Side-chain recognition between a nanobody and a MoaD/ThiS family protein

The surface covered by this nanobody ran across the β-strands of its target, a MoaD/ThiS family protein from Verrucomicrobiales, and extended over the neighboring loops to the C-terminal tail. It offered hydrophobic side chains, exposed backbone and charges of both signs. All structures and binding outcomes described here were computed, and none was measured.

Target sequence: MPTIAFSKNIRTHVDVDRTAVAGKTVREALDSVLETQPKLGSYLLDDAGGVRKHVAIFINGESIRDREKLSDAVAESDEIFVMQALSGG

Starting nanobody sequence: QVQLVESGGGLVQAGGSLRLSCAASGATGILENITWFRQAPGKEREFVAAVNLRTGSTTYLPSVKGRFTISRDNAKNTVYLQMSSLKPEDTAVYYCGGLGASSSERDELLLYWGQGTQVTVSS

Predicted structure:
Amino acid sequence: MPTIAFSKNIRTHVDVDRTAVAGKTVREALDSVLETQPKLGSYLLDDAGGVRKHVAIFINGESIRDREKLSDAVAESDEIFVMQALSGG
Amino acid sequence: QVQLVESGGGLVQAGGSLRLSCAASGATGILENITWFRQAPGKEREFVAAVNLRTGSTTYLPSVKGRFTISRDNAKNTVYLQMSSLKPEDTAVYYCGGLGASSSERDELLLYWGQGTQVTVSS
């Protein structure tokens, strides 16, 4: 199963550790973690369901290409990283 | 313990070009990715472009694709953002961020930030 992990800034707001997720796309993988941690939705997603501008998502260190539909493919051994770029830095 | 320092910002007229630098020092071998963000006054920080340091693969915000290009100088541990056809909408403080790998469950992402460099595009 692919795994998902979140930057420290996100984990300050929602206590979510690195975890295995289901799905074959970034959308599906995020939906898997949102089932148990629905609070993440407002930190990560905009009203249209895409990723918020200050959030970046990586698959094995490579930034995703579809920030609106989150349709990027995820393989069984992939590691998904989600970060929030906070202002004030 | 990686340090990132941006440079190359300035004032330029619309249609002009600038090249930003993100110089990395310290334990740079742990970095997997360099990502550029920008923050305009009164707005949240916005993803602009990223490069995978292992493969060289690049990704761009659609509104800058074709105008901005990431390149690298491995001898200098520096990533560049070449910006062309600049528009007033590109005015922002530009930040580079570094993503590093960790085997720790709680520190899966290691993030490093530079101080930012101001880009101002006049009409």

Residues are numbered sequentially along each chain, without an antibody numbering scheme. At the start, the binder's framework lay against target Arg52 to His54 and the tail, CDR2 met target Glu62 to Arg65, and CDR1 and CDR3 reached the strands. Each mutant was made from, and compared with, the best design so far, called the baseline.

Mutant 1. Binder serine 57 was changed to aspartate and glutamate 108 to leucine. Ser57, in CDR2, had hydrogen-bonded to target Glu62 and Arg65, while Glu108, in CDR3, had no stable partner. The prediction was far worse binding, and the baseline stood. The mutant could not be placed reliably on the target, so its contacts were unknown. A carboxylate beside target Glu62 was a plausible liability, but the two replacements could not be separated.

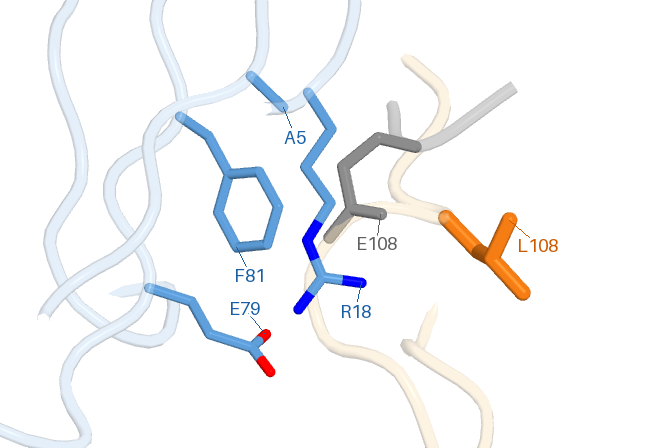
Glutamate 108 to leucine, with the mutant laid onto the earlier design's pose near target Ala5, Arg18, Glu79 and Phe81; in the close-ups the old side chain is gray, the new one orange and the target's residues blue. The close-ups each come from a single predicted structure, whose polar contacts are dashed; the text follows the consensus of the predictions, so the two can differ.

Mutant 2. Serine 57 to aspartate was combined with two CDR3 replacements, leucine 99 to tyrosine and leucine 109 to isoleucine. Binder Leu99 had rested on target Phe58, and Leu109 on target Phe6, Ser7 and Phe81. So edited, the binder was expected to bind less strongly, and the changes were dropped. Tyr99 added contacts with target Phe81 and the Gly61 backbone, but Asp57 sat near the like charge of target Glu62 without serine's hydrogen bonds, and Ile109 kept only Phe81. Binder Arg45 also lost its hydrogen bond to the target Leu86 backbone. Repulsion and reduced packing may both have contributed.

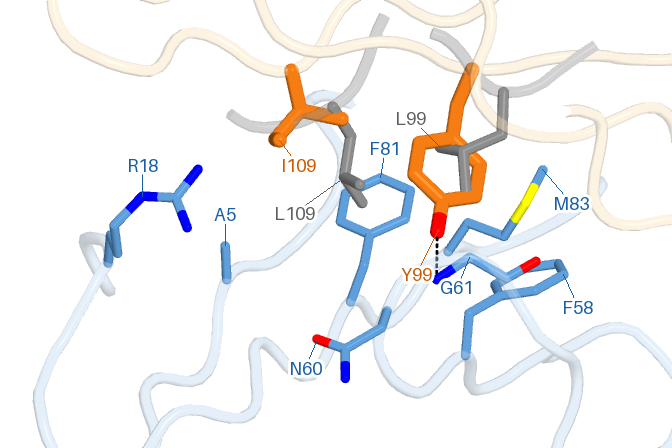
Leucine 99 to tyrosine and leucine 109 to isoleucine, with target residues including Ala5, Phe58, Gly61, Phe81 and Met83.

Mutant 3. Binder asparagine 52, in CDR2, was changed to tyrosine. The asparagine had only grazed the target loop of Asn60, Gly61 and Glu62. After this replacement, the binder was predicted to bind much as before, and asparagine stayed. Tyr52 lay against target Gly61 and Glu62 and hydrogen-bonded to the Asn60 backbone, while binder Thr59 lost its packing against target Ser63. The loop apparently had room for a ring, but filling it brought no net gain.

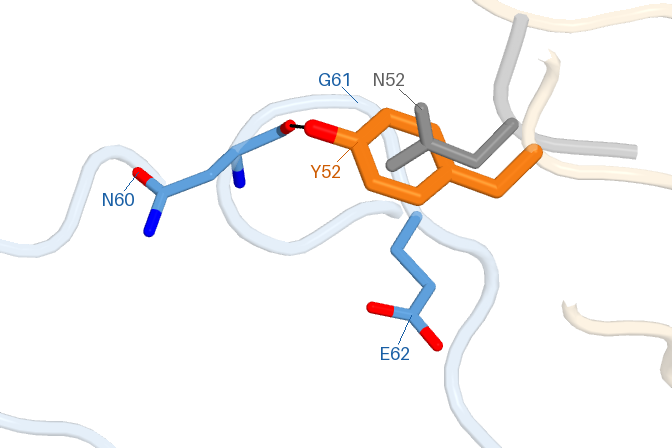
Asparagine 52 to tyrosine, beside target Asn60, Gly61 and Glu62.

Mutant 4. Here asparagine 52 to histidine was examined together with glutamate 108 to methionine. The first binder residue had skimmed the same target loop, and the second had made no lasting contact. Predicted binding was diminished, and neither replacement was kept. His52 leaned on target Gly61 and Glu62, while Met108 merely brushed target Arg18 and Glu79. Elsewhere, binder Glu46 gained a salt bridge to target Lys53 and binder Thr55 a hydrogen bond to target Glu62, but Arg45 lost its bond to the tail. These mixed changes did not clearly explain the decline.

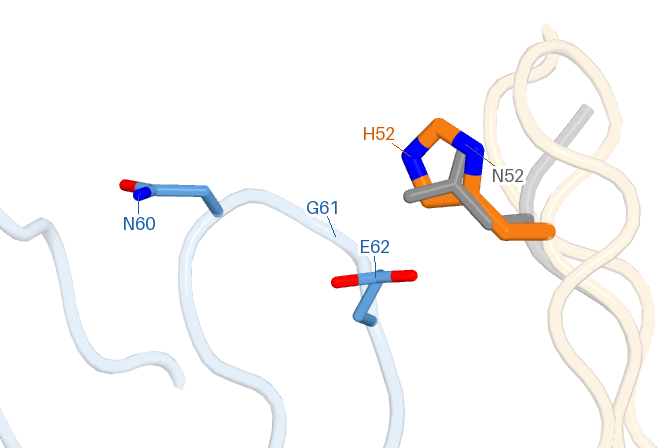
Asparagine 52 to histidine, beside target Asn60, Gly61 and Glu62.

Mutant 5. Binder alanine 50, a CDR2 residue in marginal contact with target Ser63, was changed to proline. The baseline was predicted to remain the better binder and was retained. Pro50 packed against target Ser63, and the framework gained contacts with target Lys53 and Ala56. However, binder Thr59 no longer packed against Ser63, and the backbone hydrogen bond between binder Arg45 and target His54 disappeared. Proline restricts the main chain and lacks an amide hydrogen, so it may have distorted the strands that positioned these residues.

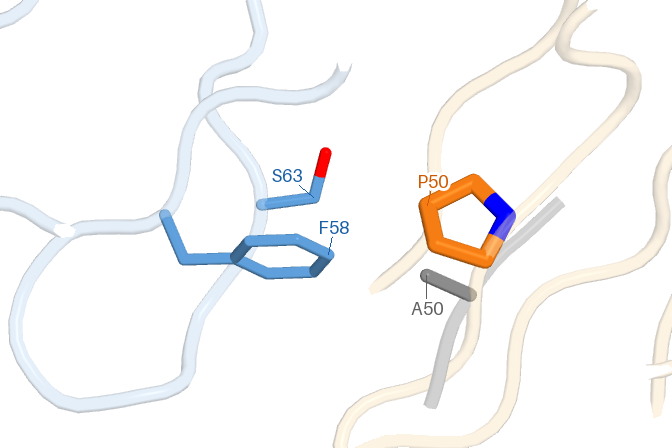
Alanine 50 to proline, with target Phe58 and Ser63.

Mutant 6. Binder asparagine 33 was changed to leucine and leucine 109 to valine. Asn33, in CDR1, had touched target Phe58 and hydrogen-bonded to the Gly61 backbone, and Leu109 had covered target Phe6, Ser7 and Phe81. The computed verdict was worse binding, so both were discarded. No dependable arrangement of the complex emerged. Leucine's side chain cannot hydrogen-bond and valine has a shorter reach than leucine, so either replacement could have been responsible.

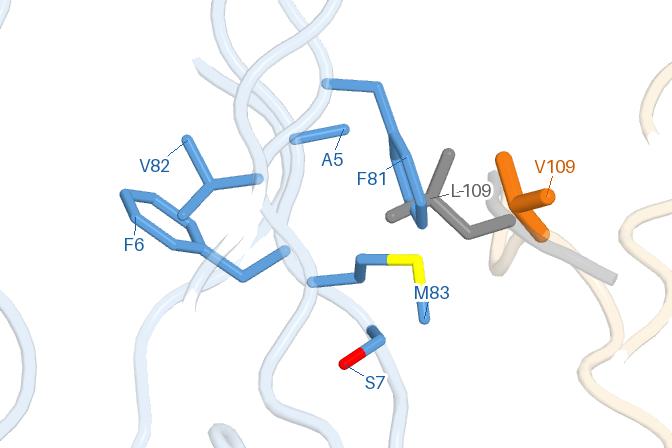
Leucine 109 to valine, with target Ala5, Phe6, Ser7, Phe81, Val82 and Met83.

Mutant 7. Binder leucine 99, which had rested on target Phe58, was changed to tryptophan. With this replacement the binder was expected to bind about as strongly, and leucine was retained. The indole spread over target Phe58, Gly61 and Phe81, but binder Arg45 lost its hydrogen bond to the target Leu86 backbone, as in the mutant carrying Tyr99. A large ring may have shifted the binder enough to offset the extra packing.

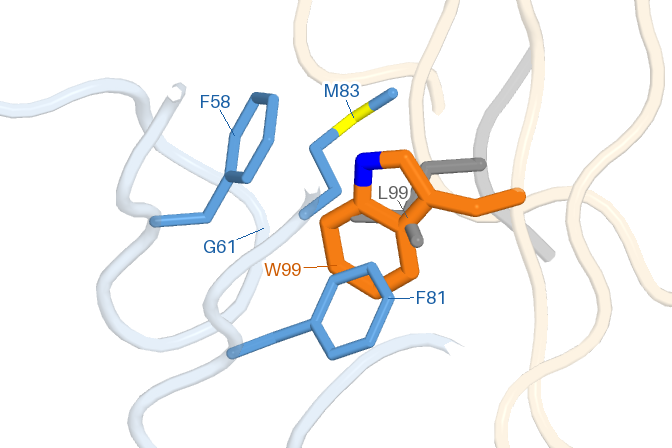
Leucine 99 to tryptophan, with target Phe58, Gly61, Phe81 and Met83.

Mutant 8. Binder alanine 101, a CDR3 residue without a regular partner on the target, was changed to arginine. After the replacement, the binder was predicted to bind more tightly, and this mutant became the baseline. Arg101 formed a salt bridge with target Glu79 and lay against target Phe81. Arginine suits an acid next to an aromatic ring because its long chain can pack while its tip pairs with the charge. Those gains apparently outweighed the nearby positive charge of target Arg18.

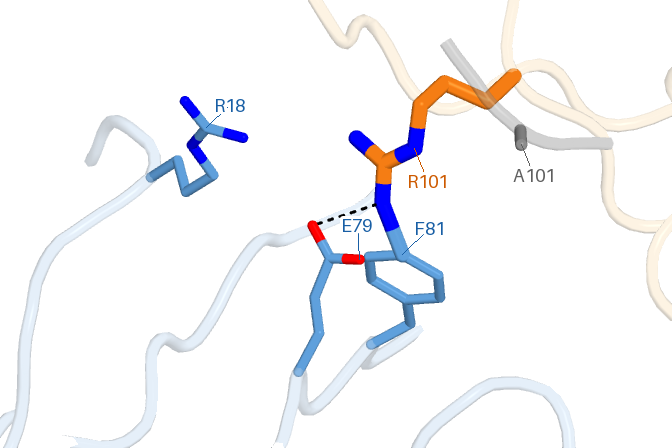
Alanine 101 to arginine, with target Arg18, Glu79 and Phe81.

Mutant 9. The replacement examined was aspartate 107 to tryptophan, at a CDR3 position that had leaned on target Arg18. Modelled binding was essentially unaffected, and aspartate stayed. Trp107 kept the contact with Arg18 and added target Ala5. Binder Arg101 no longer lay close to Arg18, while binder Ser57 lost its packing against target Glu62. This edge of the site seemed to accept bulk without rewarding it.

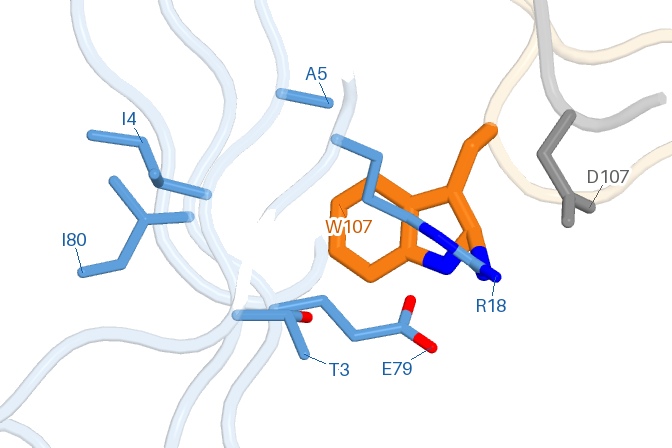
Aspartate 107 to tryptophan, with target residues including Ala5, Arg18 and Glu79.

Mutant 10. Binder threonine 35, in CDR1, was changed to serine and glutamate 108 to aspartate. Thr35 had lightly touched target Phe58, and in this baseline Glu108 formed a salt bridge with target Arg11. The baseline was predicted to bind better than the mutant and remained in place. Ser35 still only grazed Phe58, while the shorter Asp108 paired with target Arg18 instead of Arg11. Binder Phe47 lost its backbone hydrogen bond to target Lys53 and its packing against target Arg67. The exchange of partners may have shifted the binder, although the serine could not be excluded as a cause.

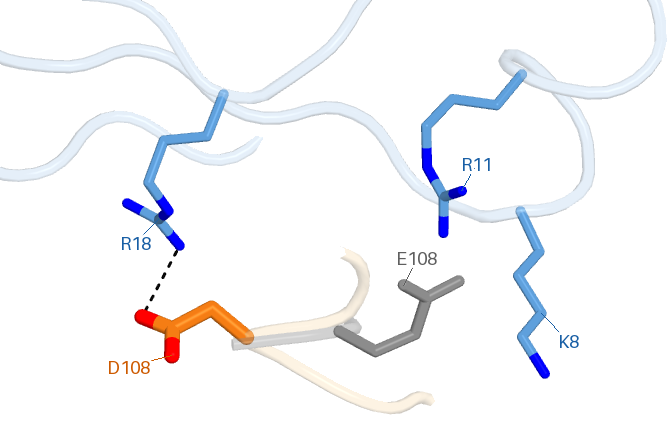
Glutamate 108 to aspartate, with target Lys8, Arg11 and Arg18.

Mutant 11. Binder asparagine 52 was changed to arginine, serine 104 to threonine and leucine 111 to glutamate. Asn52 had rested against target Glu62. In CDR3, Ser104 had no stable contact, and Leu111 had packed against target Ser7 and Met83. The prediction was better binding, and all three entered the baseline. Binder Arg52 formed a salt bridge with target Glu62, touched Gly61 and hydrogen-bonded to the Asn60 backbone. Glu111 hydrogen-bonded to target Ser7 and Asn9, including the Asn9 backbone, while Thr104 stayed clear. Charge pairing at one loop and polar bonding at the other were both plausible sources of the gain, but neither was isolated.

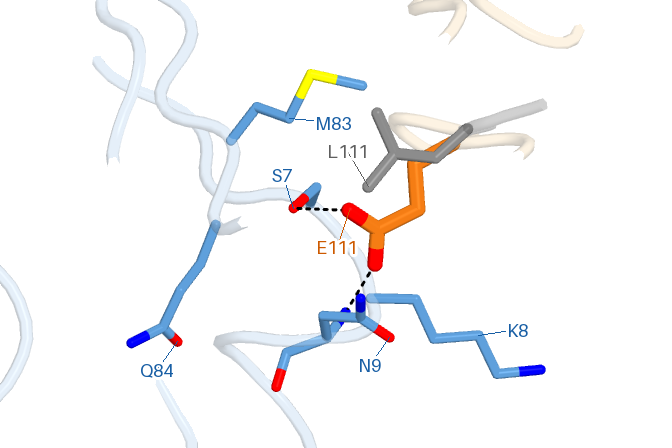
Leucine 111 to glutamate, with target Ser7, Lys8, Asn9, Met83 and Gln84.

Mutant 12. Binder arginine 106, in CDR3, was changed to lysine. The arginine had paired with target Asp17 at the start but had no steady partner in this baseline. The edited binder was expected to bind about as strongly, and arginine was kept. Lys106 only skimmed target Arg18. Exchanging one flexible cation for another probably mattered little so far out on the rim.

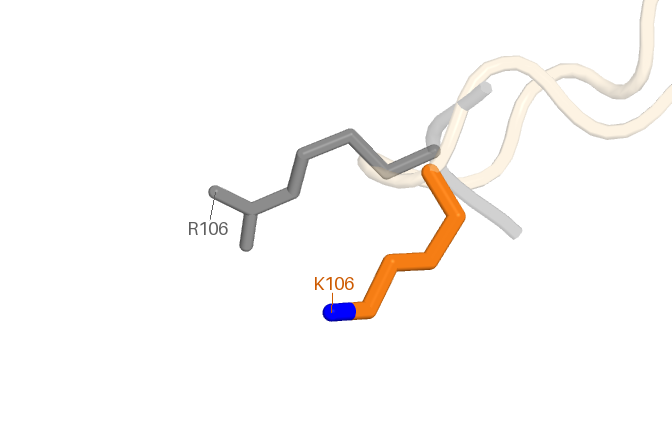
Arginine 106 to lysine, with no target residue close enough to be drawn.

Mutant 13. Binder threonine 55, a CDR2 residue that made no consistent contact with the target, was changed to serine. After this replacement, the binder was predicted to bind as before, and the baseline was unchanged. Ser55 also stayed off the target, so the missing methyl group presumably had no packing to lose.

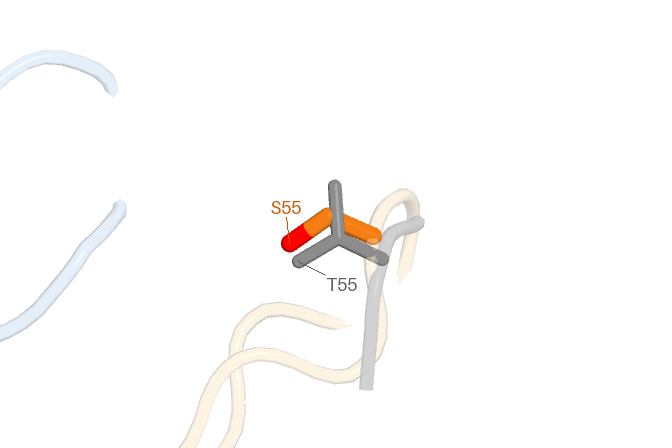
Threonine 55 to serine, with no target residue near enough to appear.

Mutant 14. Here asparagine 33 to arginine was examined alone. Binder Asn33 had packed against target Phe58 and hydrogen-bonded to the Gly61 backbone. Predicted binding was greatly diminished, and the replacement was rejected. The mutant had no trustworthy placement on the target, as with the earlier mutant carrying Leu33. The position probably needed a compact polar side chain, since leucine could not supply the hydrogen bond and arginine was likely too long for the space.

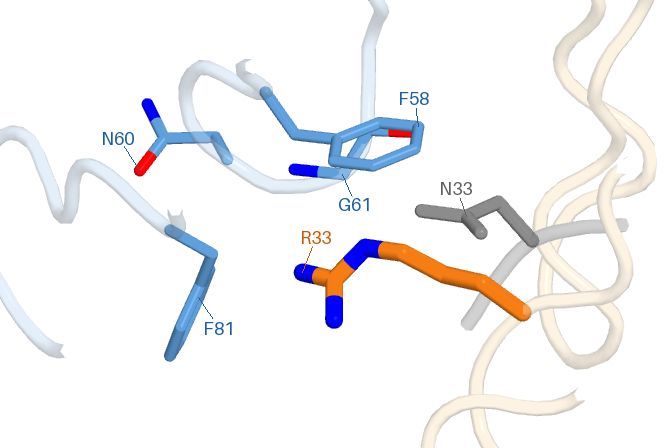
Asparagine 33 to arginine, with target Phe58, Asn60, Gly61 and Phe81.

Mutant 15. Threonine 55 to serine was paired with leucine 110 to glutamate, in CDR3. Neither original binder residue had held a steady contact with the target. The mutant was predicted to outperform the baseline and took its place. Ser55 remained free, and Glu110 only brushed target Lys8. Its neighbors, however, gained hydrogen bonds: the binder Leu109 backbone to target Arg11, and binder Glu111 to the target Lys8 backbone. Because Ser55 alone had made no difference, Glu110 was the likelier cause, perhaps by drawing CDR3 toward the positive patch of Lys8 and Arg11.

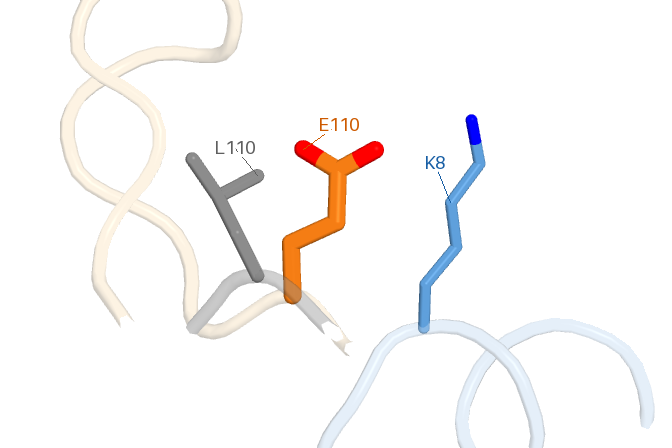
Leucine 110 to glutamate, beside target Lys8.

Mutant 16. Binder glutamate 111 was changed to aspartate. The glutamate had hydrogen-bonded to target Ser7, Asn9 and the backbone of Lys8 and Asn9, and had touched target Met83. The computed verdict was better binding, and the replacement was carried forward. Asp111 gave up Met83 and the hydrogen bond to Ser7 but kept the bonds to Lys8 and Asn9, and binder Glu110 gained a salt bridge with target Arg11. A carboxylate suits the free backbone amides at the start of a helix, and holding it on a shorter side chain probably brought CDR3 closer.

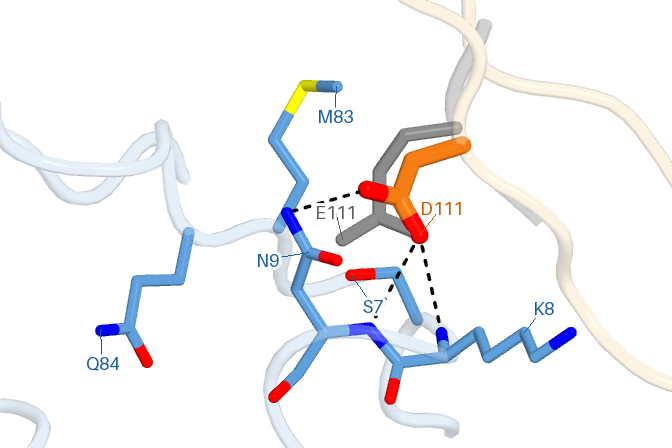
Glutamate 111 to aspartate, with target Ser7, Lys8, Asn9, Met83 and Gln84.

Mutant 17. Arginine 106 to lysine was tried on the new baseline, in which binder Arg106 grazed target Asp17. So edited, the binder was expected to bind about as strongly, and the replacement was not adopted. Lys106 had no stable contact, which suggested that the fleeting approach to Asp17 had contributed little.

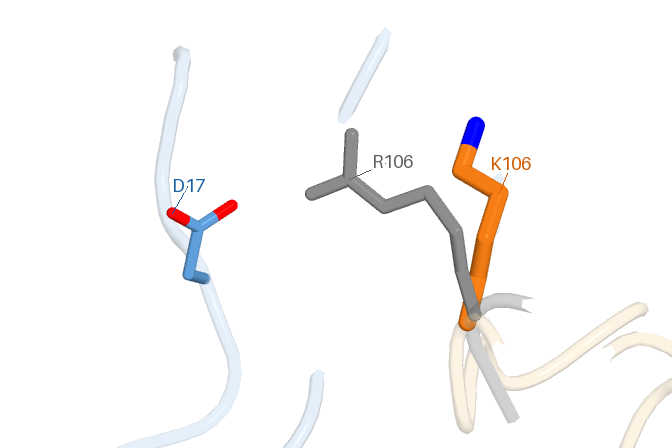
Arginine 106 to lysine, near target Asp17.

Mutant 18. Binder aspartate 107 was changed to glycine and aspartate 111 to glutamate. Asp107 had been in slight contact with target Arg18, and Asp111 had hydrogen-bonded to target Lys8 and Asn9. After these replacements, the binder was predicted to bind more loosely, and the baseline stood. Gly107 made no steady contact, and Glu111 kept the bond to the Lys8 backbone but lost Asn9. Binder Glu108 also lost its salt bridge with target Arg11, and Leu109 its packing against target Ala5. This agreed with the earlier preference for aspartate at 111, although glycine may also have loosened the loop.

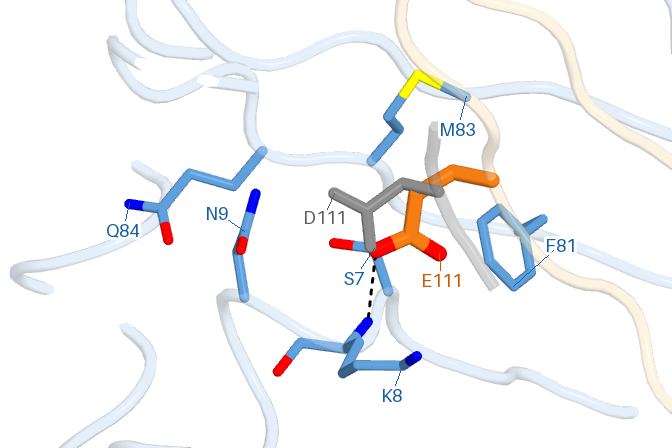
Aspartate 111 to glutamate, with target residues including Ser7, Lys8, Asn9 and Met83.

The best design overall was mutant 16, which carried Arg52, Ser55, Arg101, Thr104, Glu110 and Asp111. It was predicted to bind far better than the starting nanobody, and its interface was modelled with confidence.

Final sequence: QVQLVESGGGLVQAGGSLRLSCAASGATGILENITWFRQAPGKEREFVAAVRLRSGSTTYLPSVKGRFTISRDNAKNTVYLQMSSLKPEDTAVYYCGGLGRSSTERDELEDYWGQGTQVTVSS

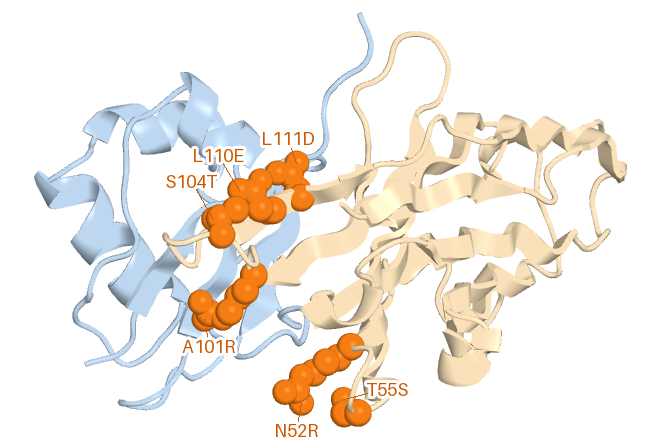
The whole final complex, with the target in pale blue, the binder in pale orange and the side chains that differ from the start as orange spheres.

The predictions favored a hydrophobic center bordered by well-matched polar groups. Binder Leu99, Leu109 and Trp113 covered target Phe58, Phe81 and Met83, with compact Asn33 bonded to the target Gly61 backbone. Framework residues Arg45 and Phe47, never varied, held the backbone of target Lys53 and His54. At the border, the clearest predicted gains came from arginine at binder position 101, reaching target Glu79 and Phe81, and from short aspartate at 111, bonded to target Lys8 and Asn9. Glutamates at binder positions 108 and 110 suited target Arg11. Arginine at binder position 52 appeared to suit the Glu62 loop, although it was never tested alone and its salt bridge was not seen in the final model.

The predictions argued against arginine at binder position 33 and proline at 50. Less certainly, since they came only in combinations, they disfavored leucine at 33, aspartate at 57 beside target Glu62, β-branched residues at 109 and the loss of glutamate at 108. Large rings at 52, 99 and 107, and conservative changes at 55 and 106, brought no predicted advantage on their own.